# Nanobody replacements against a Bacteroidota LytTr DNA-binding domain-containing protein

The target was a LytTr DNA-binding domain-containing protein from Bacteroidota.

Target sequence: MTHIRLPGYESPVLINSILWMEGEANYTRIHHVDGCVSLVTKPLNYFTSFAGLVRVHRSAIVNSVYVHRLAYTKGRWGWVYLVNGKVVAVSRTYLPLLISLFPHGPIEEAM

Starting nanobody, numbered sequentially along the chain: EVQLVESGGGLVQAGGSLRLSCVASGIILNGGTNAWYRQPPGNERDWVATIATGTLFYADSVKGRFTVSRDNAKNTLYLQMNSLEPEDTATYYCWDNKRRIWGQGTLVTVSS

A model of the two together, with the target as the first chain:
Amino acid sequence: MTHIRLPGYESPVLINSILWMEGEANYTRIHHVDGCVSLVTKPLNYFTSFAGLVRVHRSAIVNSVYVHRLAYTKGRWGWVYLVNGKVVAVSRTYLPLLISLFPHGPIEEAM
Amino acid sequence: EVQLVESGGGLVQAGGSLRLSCVASGIILNGGTNAWYRQPPGNERDWVATIATGTLFYADSVKGRFTVSRDNAKNTLYLQMNSLEPEDTATYYCWDNKRRIWGQGTLVTVSS
């Protein structure tokens, strides 16, 4: 469960209305499932305490319920594929934690 | 013990229909996120459809032909597959996001 209070919102926002989030200095850009984008005055780290919101990169959090695939090259780069077609990069730091969370497999390395 | 058990697969002619079922035990599906994946022979497992809190998402290859649904009272996920094509031949798997578990799979074979 299931709601967050956000700056600029009159009522709590459903976590599962959030598709993914992008950090931008001291702000977070929230990409909603309906295509709307909100800019809120909280750093990305503020959102790491909420269940279902998973840090995948220094600058990105995804909502785990909308990830349908994790793909990665051995030990370096990864990507999460969202149900709306968006692809979000996964940094080396976060990749090991994500392997246990999502349907996944290595992709063939193309050089 | 937590299990997902798929059923309803079989042999069907191109253009035909099947309905797959995935019965959950040891976990309640209501309010969660569930999905169907498929693994064509000799290929990796591909995403098919997701139901997330009443919102439905589909891979482009199945849009308009397949419908995912969930009956919370029966704790069962469904995949209605219409206008089947030989390319839909695969083992179909049910997935639960909360427990991160797979079912055993049910084979669908579409003959031309």

All structures and binding outcomes described here were computed predictions, not measurements.

## Round 1: N30D and A52V

Together, N30D and A52V were a predicted gain for binding over the starting design. In CDR2, A52 had touched the target's Y66, while the larger valine also reached neighbouring V65, plausibly covering more of this helical patch. Position 30, in CDR1, made no lasting contact as either residue. Neither replacement was tested alone, and both entered the baseline, the best design so far.

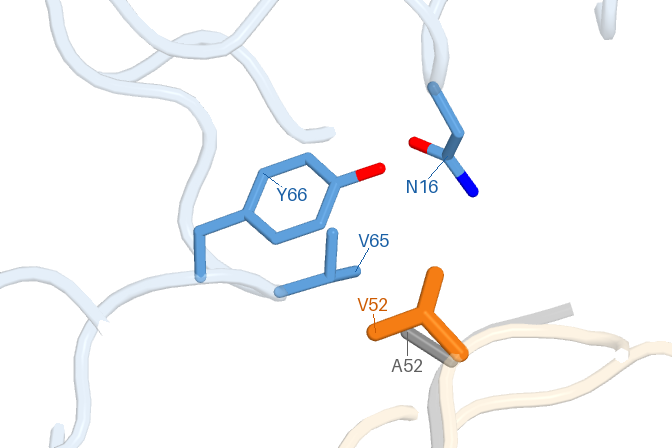
A52V beside target N16, V65 and Y66, with the old side chain gray, the new one orange and target residues blue. The close-ups each come from a single predicted structure, whose polar contacts are dashed; the discussion ignores those that don't recur across predictions.

## Round 2: G31D and R100H

With G31D and R100H swapped in, the nanobody ended up a stronger predicted binder. In CDR3, R100 had lain against the target's L101 and hydrogen-bonded to its backbone. Histidine kept that bond but rested against target P103, a reasonable partner for a flat ring. The binder's T50 also regained a contact with target V83, while CDR1 position 31 had no stable partner before or after. Both replacements were carried forward, their separate contributions unknown.

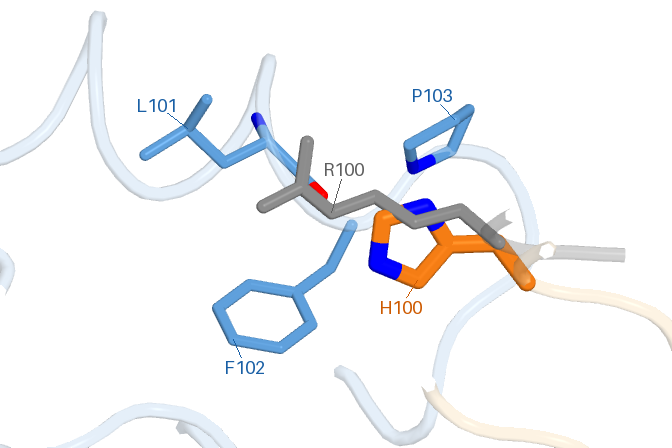
R100H with target L101, F102 and P103.

## Round 3: V52I

Of the baseline and the V52I variant, the baseline was by far the better predicted binder. In that baseline, V52 met the target's N16 and Y66, whereas isoleucine met V65 and Y66. Elsewhere, the binder's T50 lost target V83 and its H100 lost target P103. One extra carbon may have been enough to unseat other parts of the interface, and valine stayed.

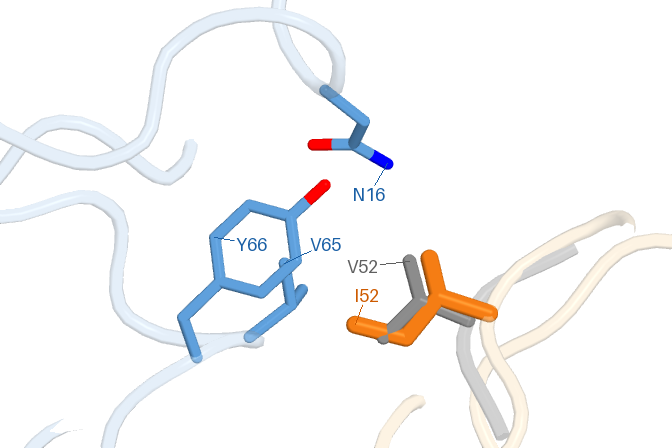
V52I among target N16, V65 and Y66.

## Round 4: F57L

Binding-wise, the F57L variant was predicted to be severely impaired. The binder's F57, in CDR2, had lain against target V33, Y66 and V83, and with leucine the complex could not be modelled reliably. Leucine is hydrophobic too, so the loss suggested that this patch needed the breadth or flatness of a ring. F57 was retained.

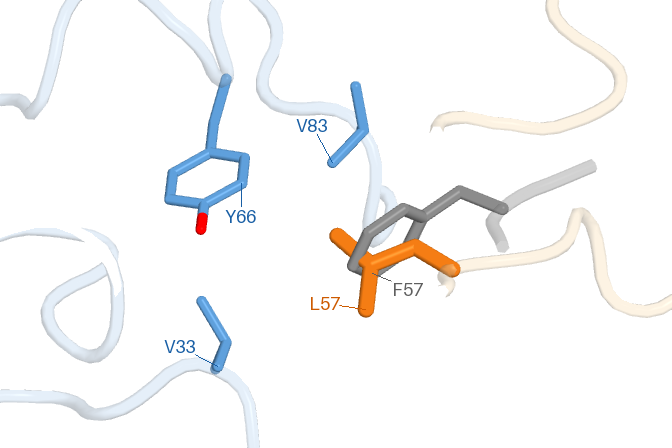
F57L next to target V33, Y66 and V83.

## Round 5: V52G and F57S

Against the baseline, V52G with F57S was predicted to leave a much poorer binder. No dependable binding arrangement emerged. The pair stripped away the nonpolar side chains that had flanked the target's Y66 and reached its N16, V33 and V83, which probably left CDR2 little to hold on with. Neither was kept.

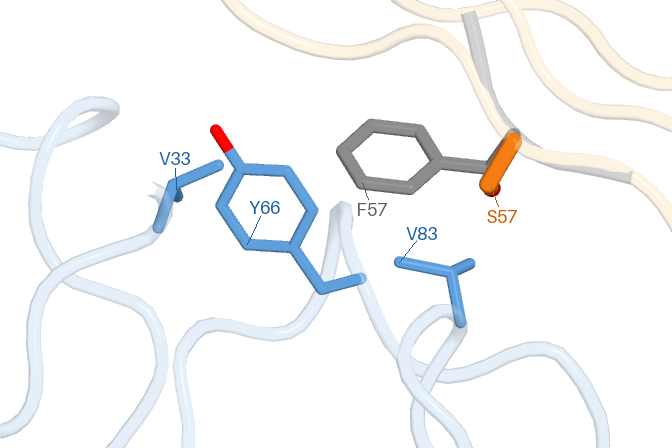
F57S laid onto the earlier design's pose, with target V33, Y66 and V83.

## Round 6: V52F

In the V52F variant, predicted recognition of the target was far poorer than in the baseline. Phenylalanine touched target N16 and Y66, just as valine had. In CDR3, the binder's N97 picked up target V65, but H100 again lost target P103. The ring may have been too bulky, although these modest contact changes did not explain so large a drop. The replacement was discarded.

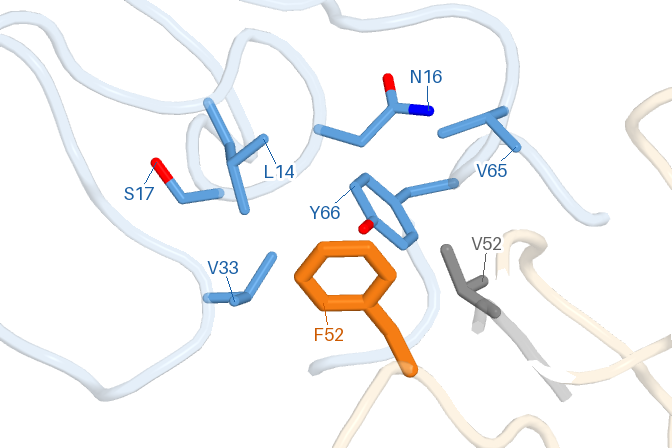
V52F shown with nearby target residues, including N16, V65 and Y66.

## Round 7: T50L

T50L amounted to a large predicted loss for binding. Threonine and leucine at this CDR2 position both touched the target's V83, so the contacts offered no explanation. Leucine is longer and lacks threonine's hydroxyl, and either difference could have mattered. T50 remained.

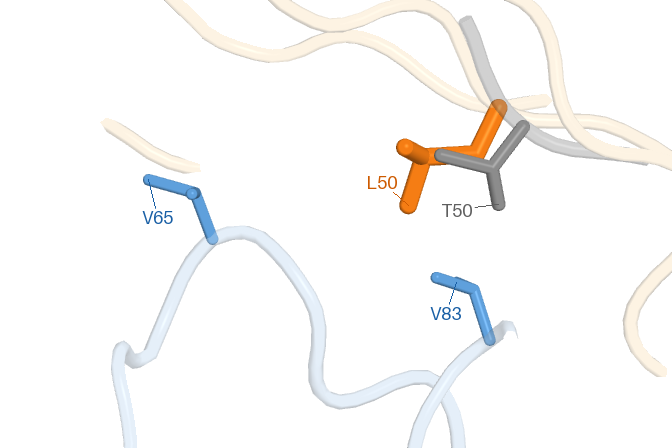
T50L near target V65 and V83.

## Round 8: T33V and V52W

With T33V and V52W in place, the nanobody came out a much weaker predicted binder. At the binder's CDR1 position 33, valine kept threonine's contact with target V65. Tryptophan spread beyond target N16 and Y66 to L14, S17 and V33, while the binder's F57 gained target N84 and its N97 gained target V65. Broader contact thus did not mean a better design. Excess bulk at 52 would fit the earlier rounds, but T33V could not be cleared, and both were dropped.

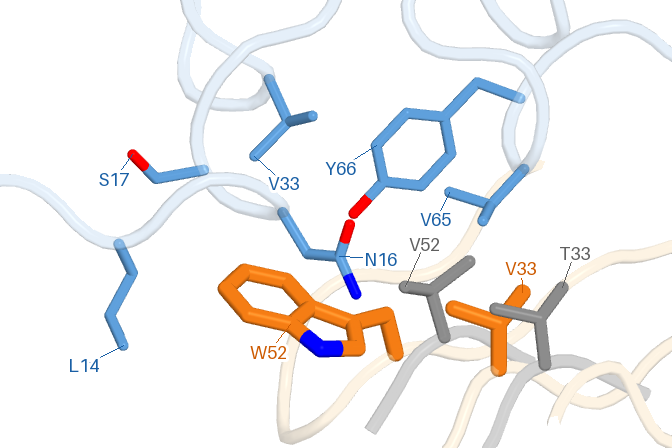
V52W and T33V with target L14, N16, S17, V33, V65 and Y66.

## Round 9: T33I and F57M

Between the baseline and the variant carrying T33I and F57M, the prediction strongly favored the baseline. The binder's T33 had touched target V65, and its F57 target V33, Y66 and V83, but the variant could not be placed with confidence. Trading a rigid ring for flexible methionine was a plausible cause, though the bulkier residue at 33 might have contributed. The baseline stood.

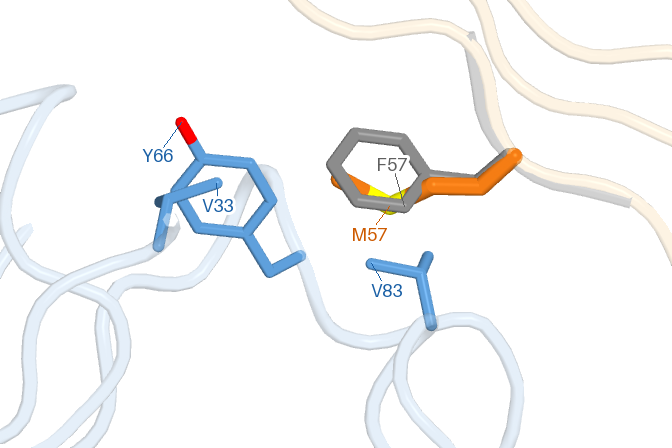
F57M overlaid on the earlier design's pose beside target V33, Y66 and V83.

## Round 10: N97V

In terms of predicted binding, the N97V variant was improved. In CDR3, asparagine had only grazed the target's helical S64 and V65, whereas valine settled against both. A compact nonpolar side chain probably suited V65 better than an amide did.

The nanobody also changed its seating. Its D31 now hydrogen-bonded to target N16, its N34 bonded to the backbone of target V65, and its framework Y37 moved from target P106 to P103. The binder's T33 gave up target V65, and F57 gave up target V33. N97V joined the baseline.

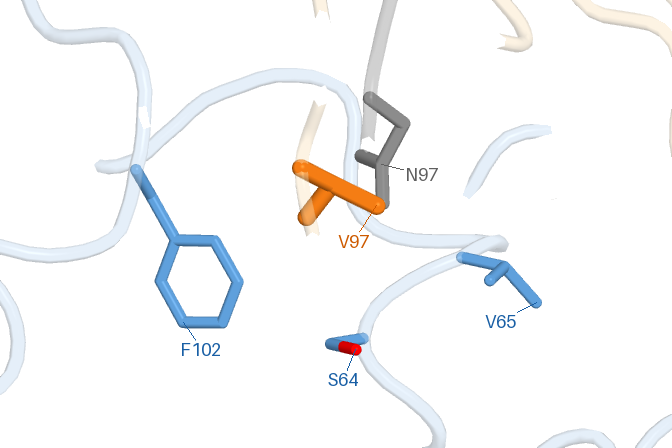
N97V with target S64, V65 and F102.

## Round 11: N34V and H100W

Relative to the new baseline, N34V with H100W was predicted to make a far poorer binder. Valine, which has no polar side-chain group, lost the CDR1 hydrogen bond to the target's V65 backbone. Tryptophan extended from target L101 to F102 and P103, and the nanobody repositioned, with its Y37 and W95 reaching target P106 and W95 also meeting G105. The binder's D31 lost target N16, Y37 lost P103, and E44 lost P106. The added contact with this loop apparently did not make up for the losses, and neither replacement was kept.

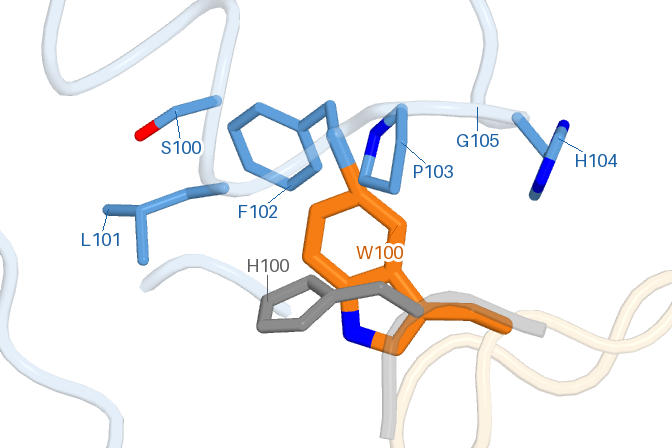
H100W alongside the target stretch from S100 to G105.

## Round 12: D31E and V97T

With D31E and V97T, modelled recognition of the target fell below the baseline's. The longer glutamate did not keep aspartate's hydrogen bond to target N16. Threonine, shaped like valine but more polar, only brushed target S64 and V65, as asparagine had. The nanobody slid toward its earlier contact pattern, losing the bond from N34 to the target's V65 backbone and returning Y37 to target P106. This fitted a preference for a nonpolar residue at 97, without isolating it. Both were set aside.

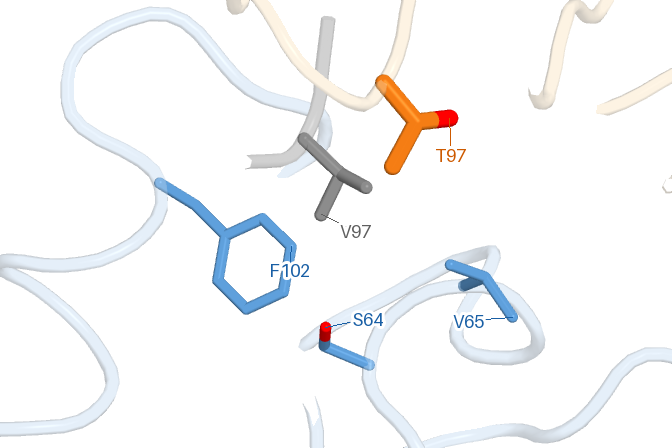
V97T near target S64, V65 and F102.

## Round 13: F57M

On its own, F57M was a heavy predicted loss for binding. Phenylalanine had rested on target Y66 and V83, and methionine yielded no trustworthy model of the complex. This replacement could therefore have accounted for round 9 without T33I, and it strengthened the case for a ring at 57. F57 stayed.

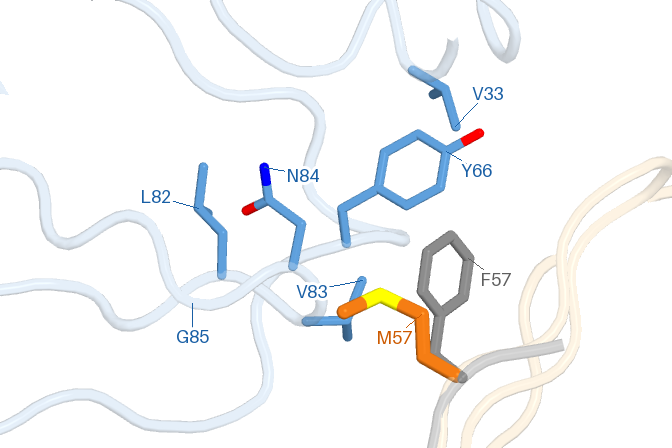
F57M superimposed on the earlier design's pose, with target residues including Y66 and V83.

## Round 14: W95F and H100V

Swapping in W95F and H100V gave a much weaker predicted binder. In CDR3, phenylalanine still met target P103 as tryptophan had, but valine only skimmed target L101. The binder's T33 regained target V65, while both CDR1 hydrogen bonds and the contact between its E44 and target P106 disappeared. Smaller CDR3 side chains may have supported the whole arrangement less well, though their effects could not be separated. Neither was adopted.

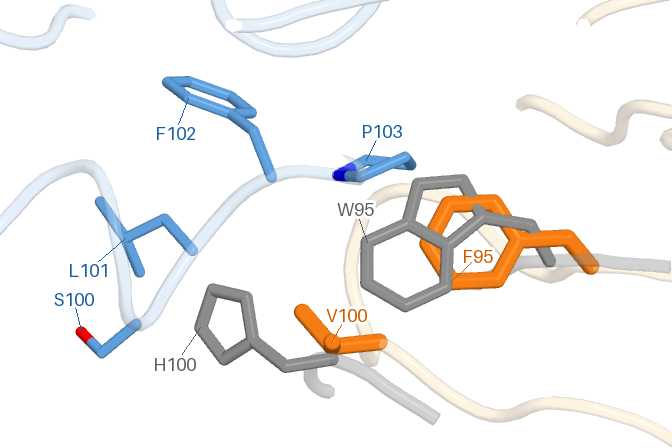
W95F and H100V facing target S100, L101, F102 and P103.

## Round 15: N34L

Of the baseline and the N34L variant, the baseline was expected to bind better. Leucine is close to asparagine in size, but it could not replace the hydrogen bond to the target's V65 backbone and found no lasting partner. The binder's F57 recovered target V33, but D31 lost target N16, V97 lost S64, and E44 lost P106. This suggested that the amide helped hold the wider interface in register, and N34 was retained.

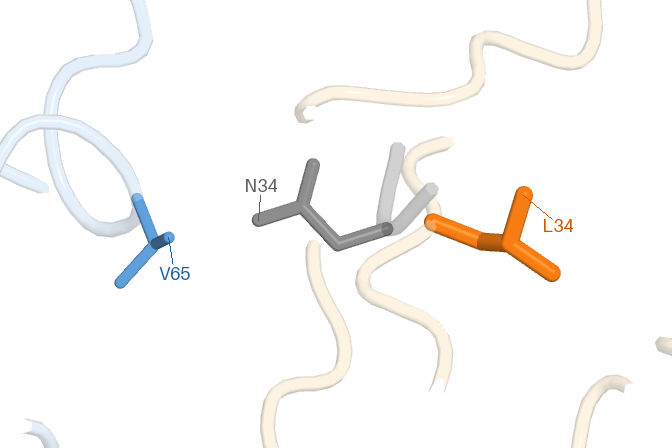
N34L beside target V65.

## Round 16: F57I

Predicted binding in the F57I variant was badly impaired. Where phenylalanine had covered target Y66 and V83, branched isoleucine produced no reliable placement. As with leucine and methionine, hydrophobicity alone seemed insufficient, and the baseline was unchanged.

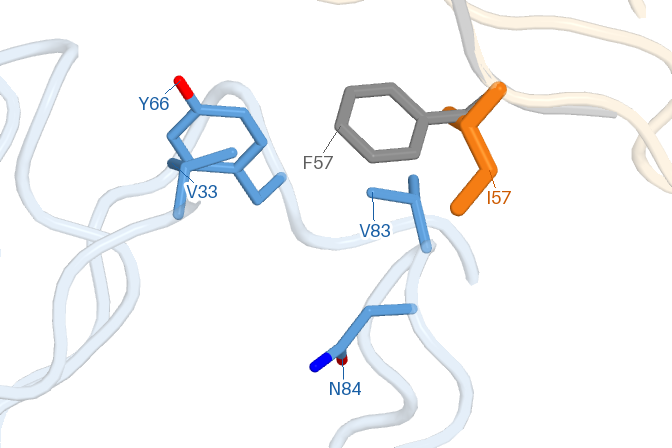
F57I laid onto the earlier design's pose near target V33, Y66, V83 and N84.

## Round 17: N34G and V52A

Against the baseline, N34G with V52A was predicted to leave a poorer binder. Glycine lost the bond to the target's V65 backbone, and alanine touched target V33 and Y66 where valine had met N16, V65 and Y66. The nanobody settled differently, bringing its T33 and T50 onto target Y66 and its T53 onto target N16. Its Y37 lost both target P103 and a hydrogen bond to the backbone of target H68. The smaller residues perhaps let the CDRs move in at the framework's expense, and neither was kept.

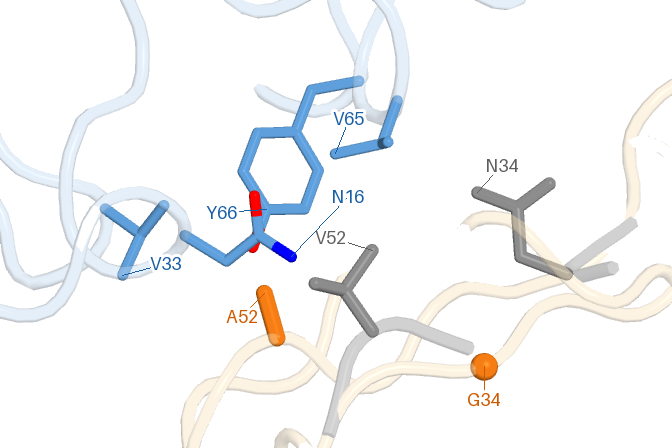
V52A and N34G with target N16, V33, V65 and Y66.

## Round 18: D31S and V52Y

In the variant with D31S and V52Y, predicted recognition of the target was far poorer than in the baseline. The binder's D31 had bonded to target N16, and its V52 had sat against target N16, V65 and Y66. The variant gave no credible complex. Another aromatic residue at 52 was the likelier cause, given round 6, but losing the carboxylate at 31 could have added to it. Both were dropped.

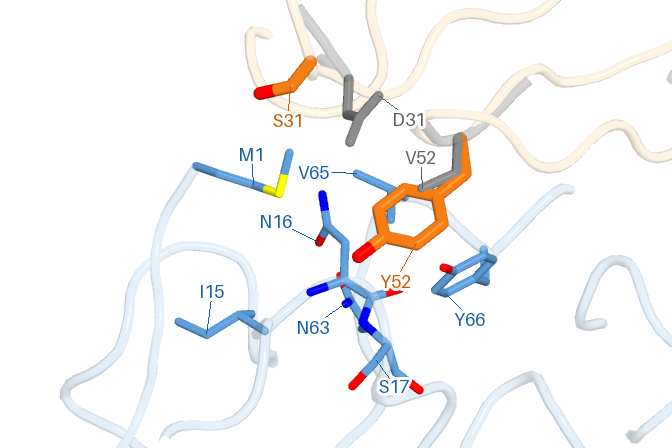
V52Y and D31S overlaid on the earlier design's pose, with target residues including N16, V65 and Y66.

## The resulting design

The best design came from round 10 and carried N30D, G31D, A52V, N97V and R100H. It was predicted to bind far better than the starting nanobody, and its interface was modelled with confidence.

Final sequence: EVQLVESGGGLVQAGGSLRLSCVASGIILDDGTNAWYRQPPGNERDWVATIVTGTLFYADSVKGRFTVSRDNAKNTLYLQMNSLEPEDTATYYCWDVKRHIWGQGTLVTVSS

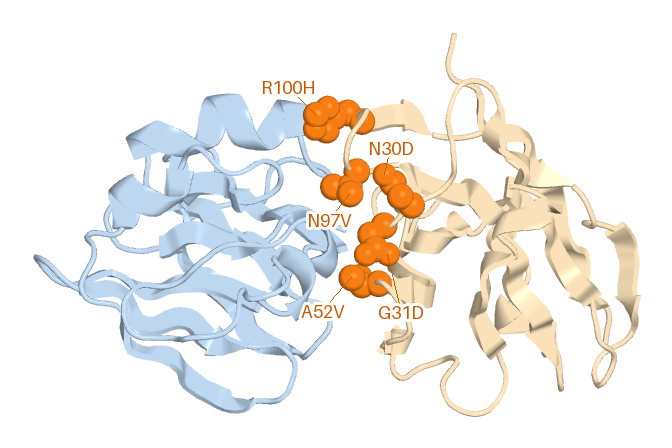
The whole final complex, with the target pale blue, the binder pale orange and side chains that differ from the start as orange spheres.

## What the predictions favored for this target

The predictions favored a binder that covered the target's helical S64, V65 and Y66 and the loop residue V83 with closely sized side chains. That meant compact, nonpolar valines at binder positions 52 and 97, threonine rather than leucine at 50, and phenylalanine at 57. Other aromatic residues at 57 went untested.

Hydrogen bonds appeared to set the register, linking the binder's D31 to target N16, its N34 to the backbone of target V65, and its Y37 to the backbone of target H68 in a strand. The binder's H100 met target L101, while Y37, W95 and W102 gathered around target P103. Framework W47 lay against target H68 and V83, and E44 against target P106. These framework residues were never varied, and the values of D30, D31, W95 and H100 were never isolated.

The predictions argued against anything larger than valine at 52, non-aromatic residues at 57, and removing the amide at 34. They also favored fit over reach, since both variants that spread a new tryptophan across more of the target were predicted to bind far worse.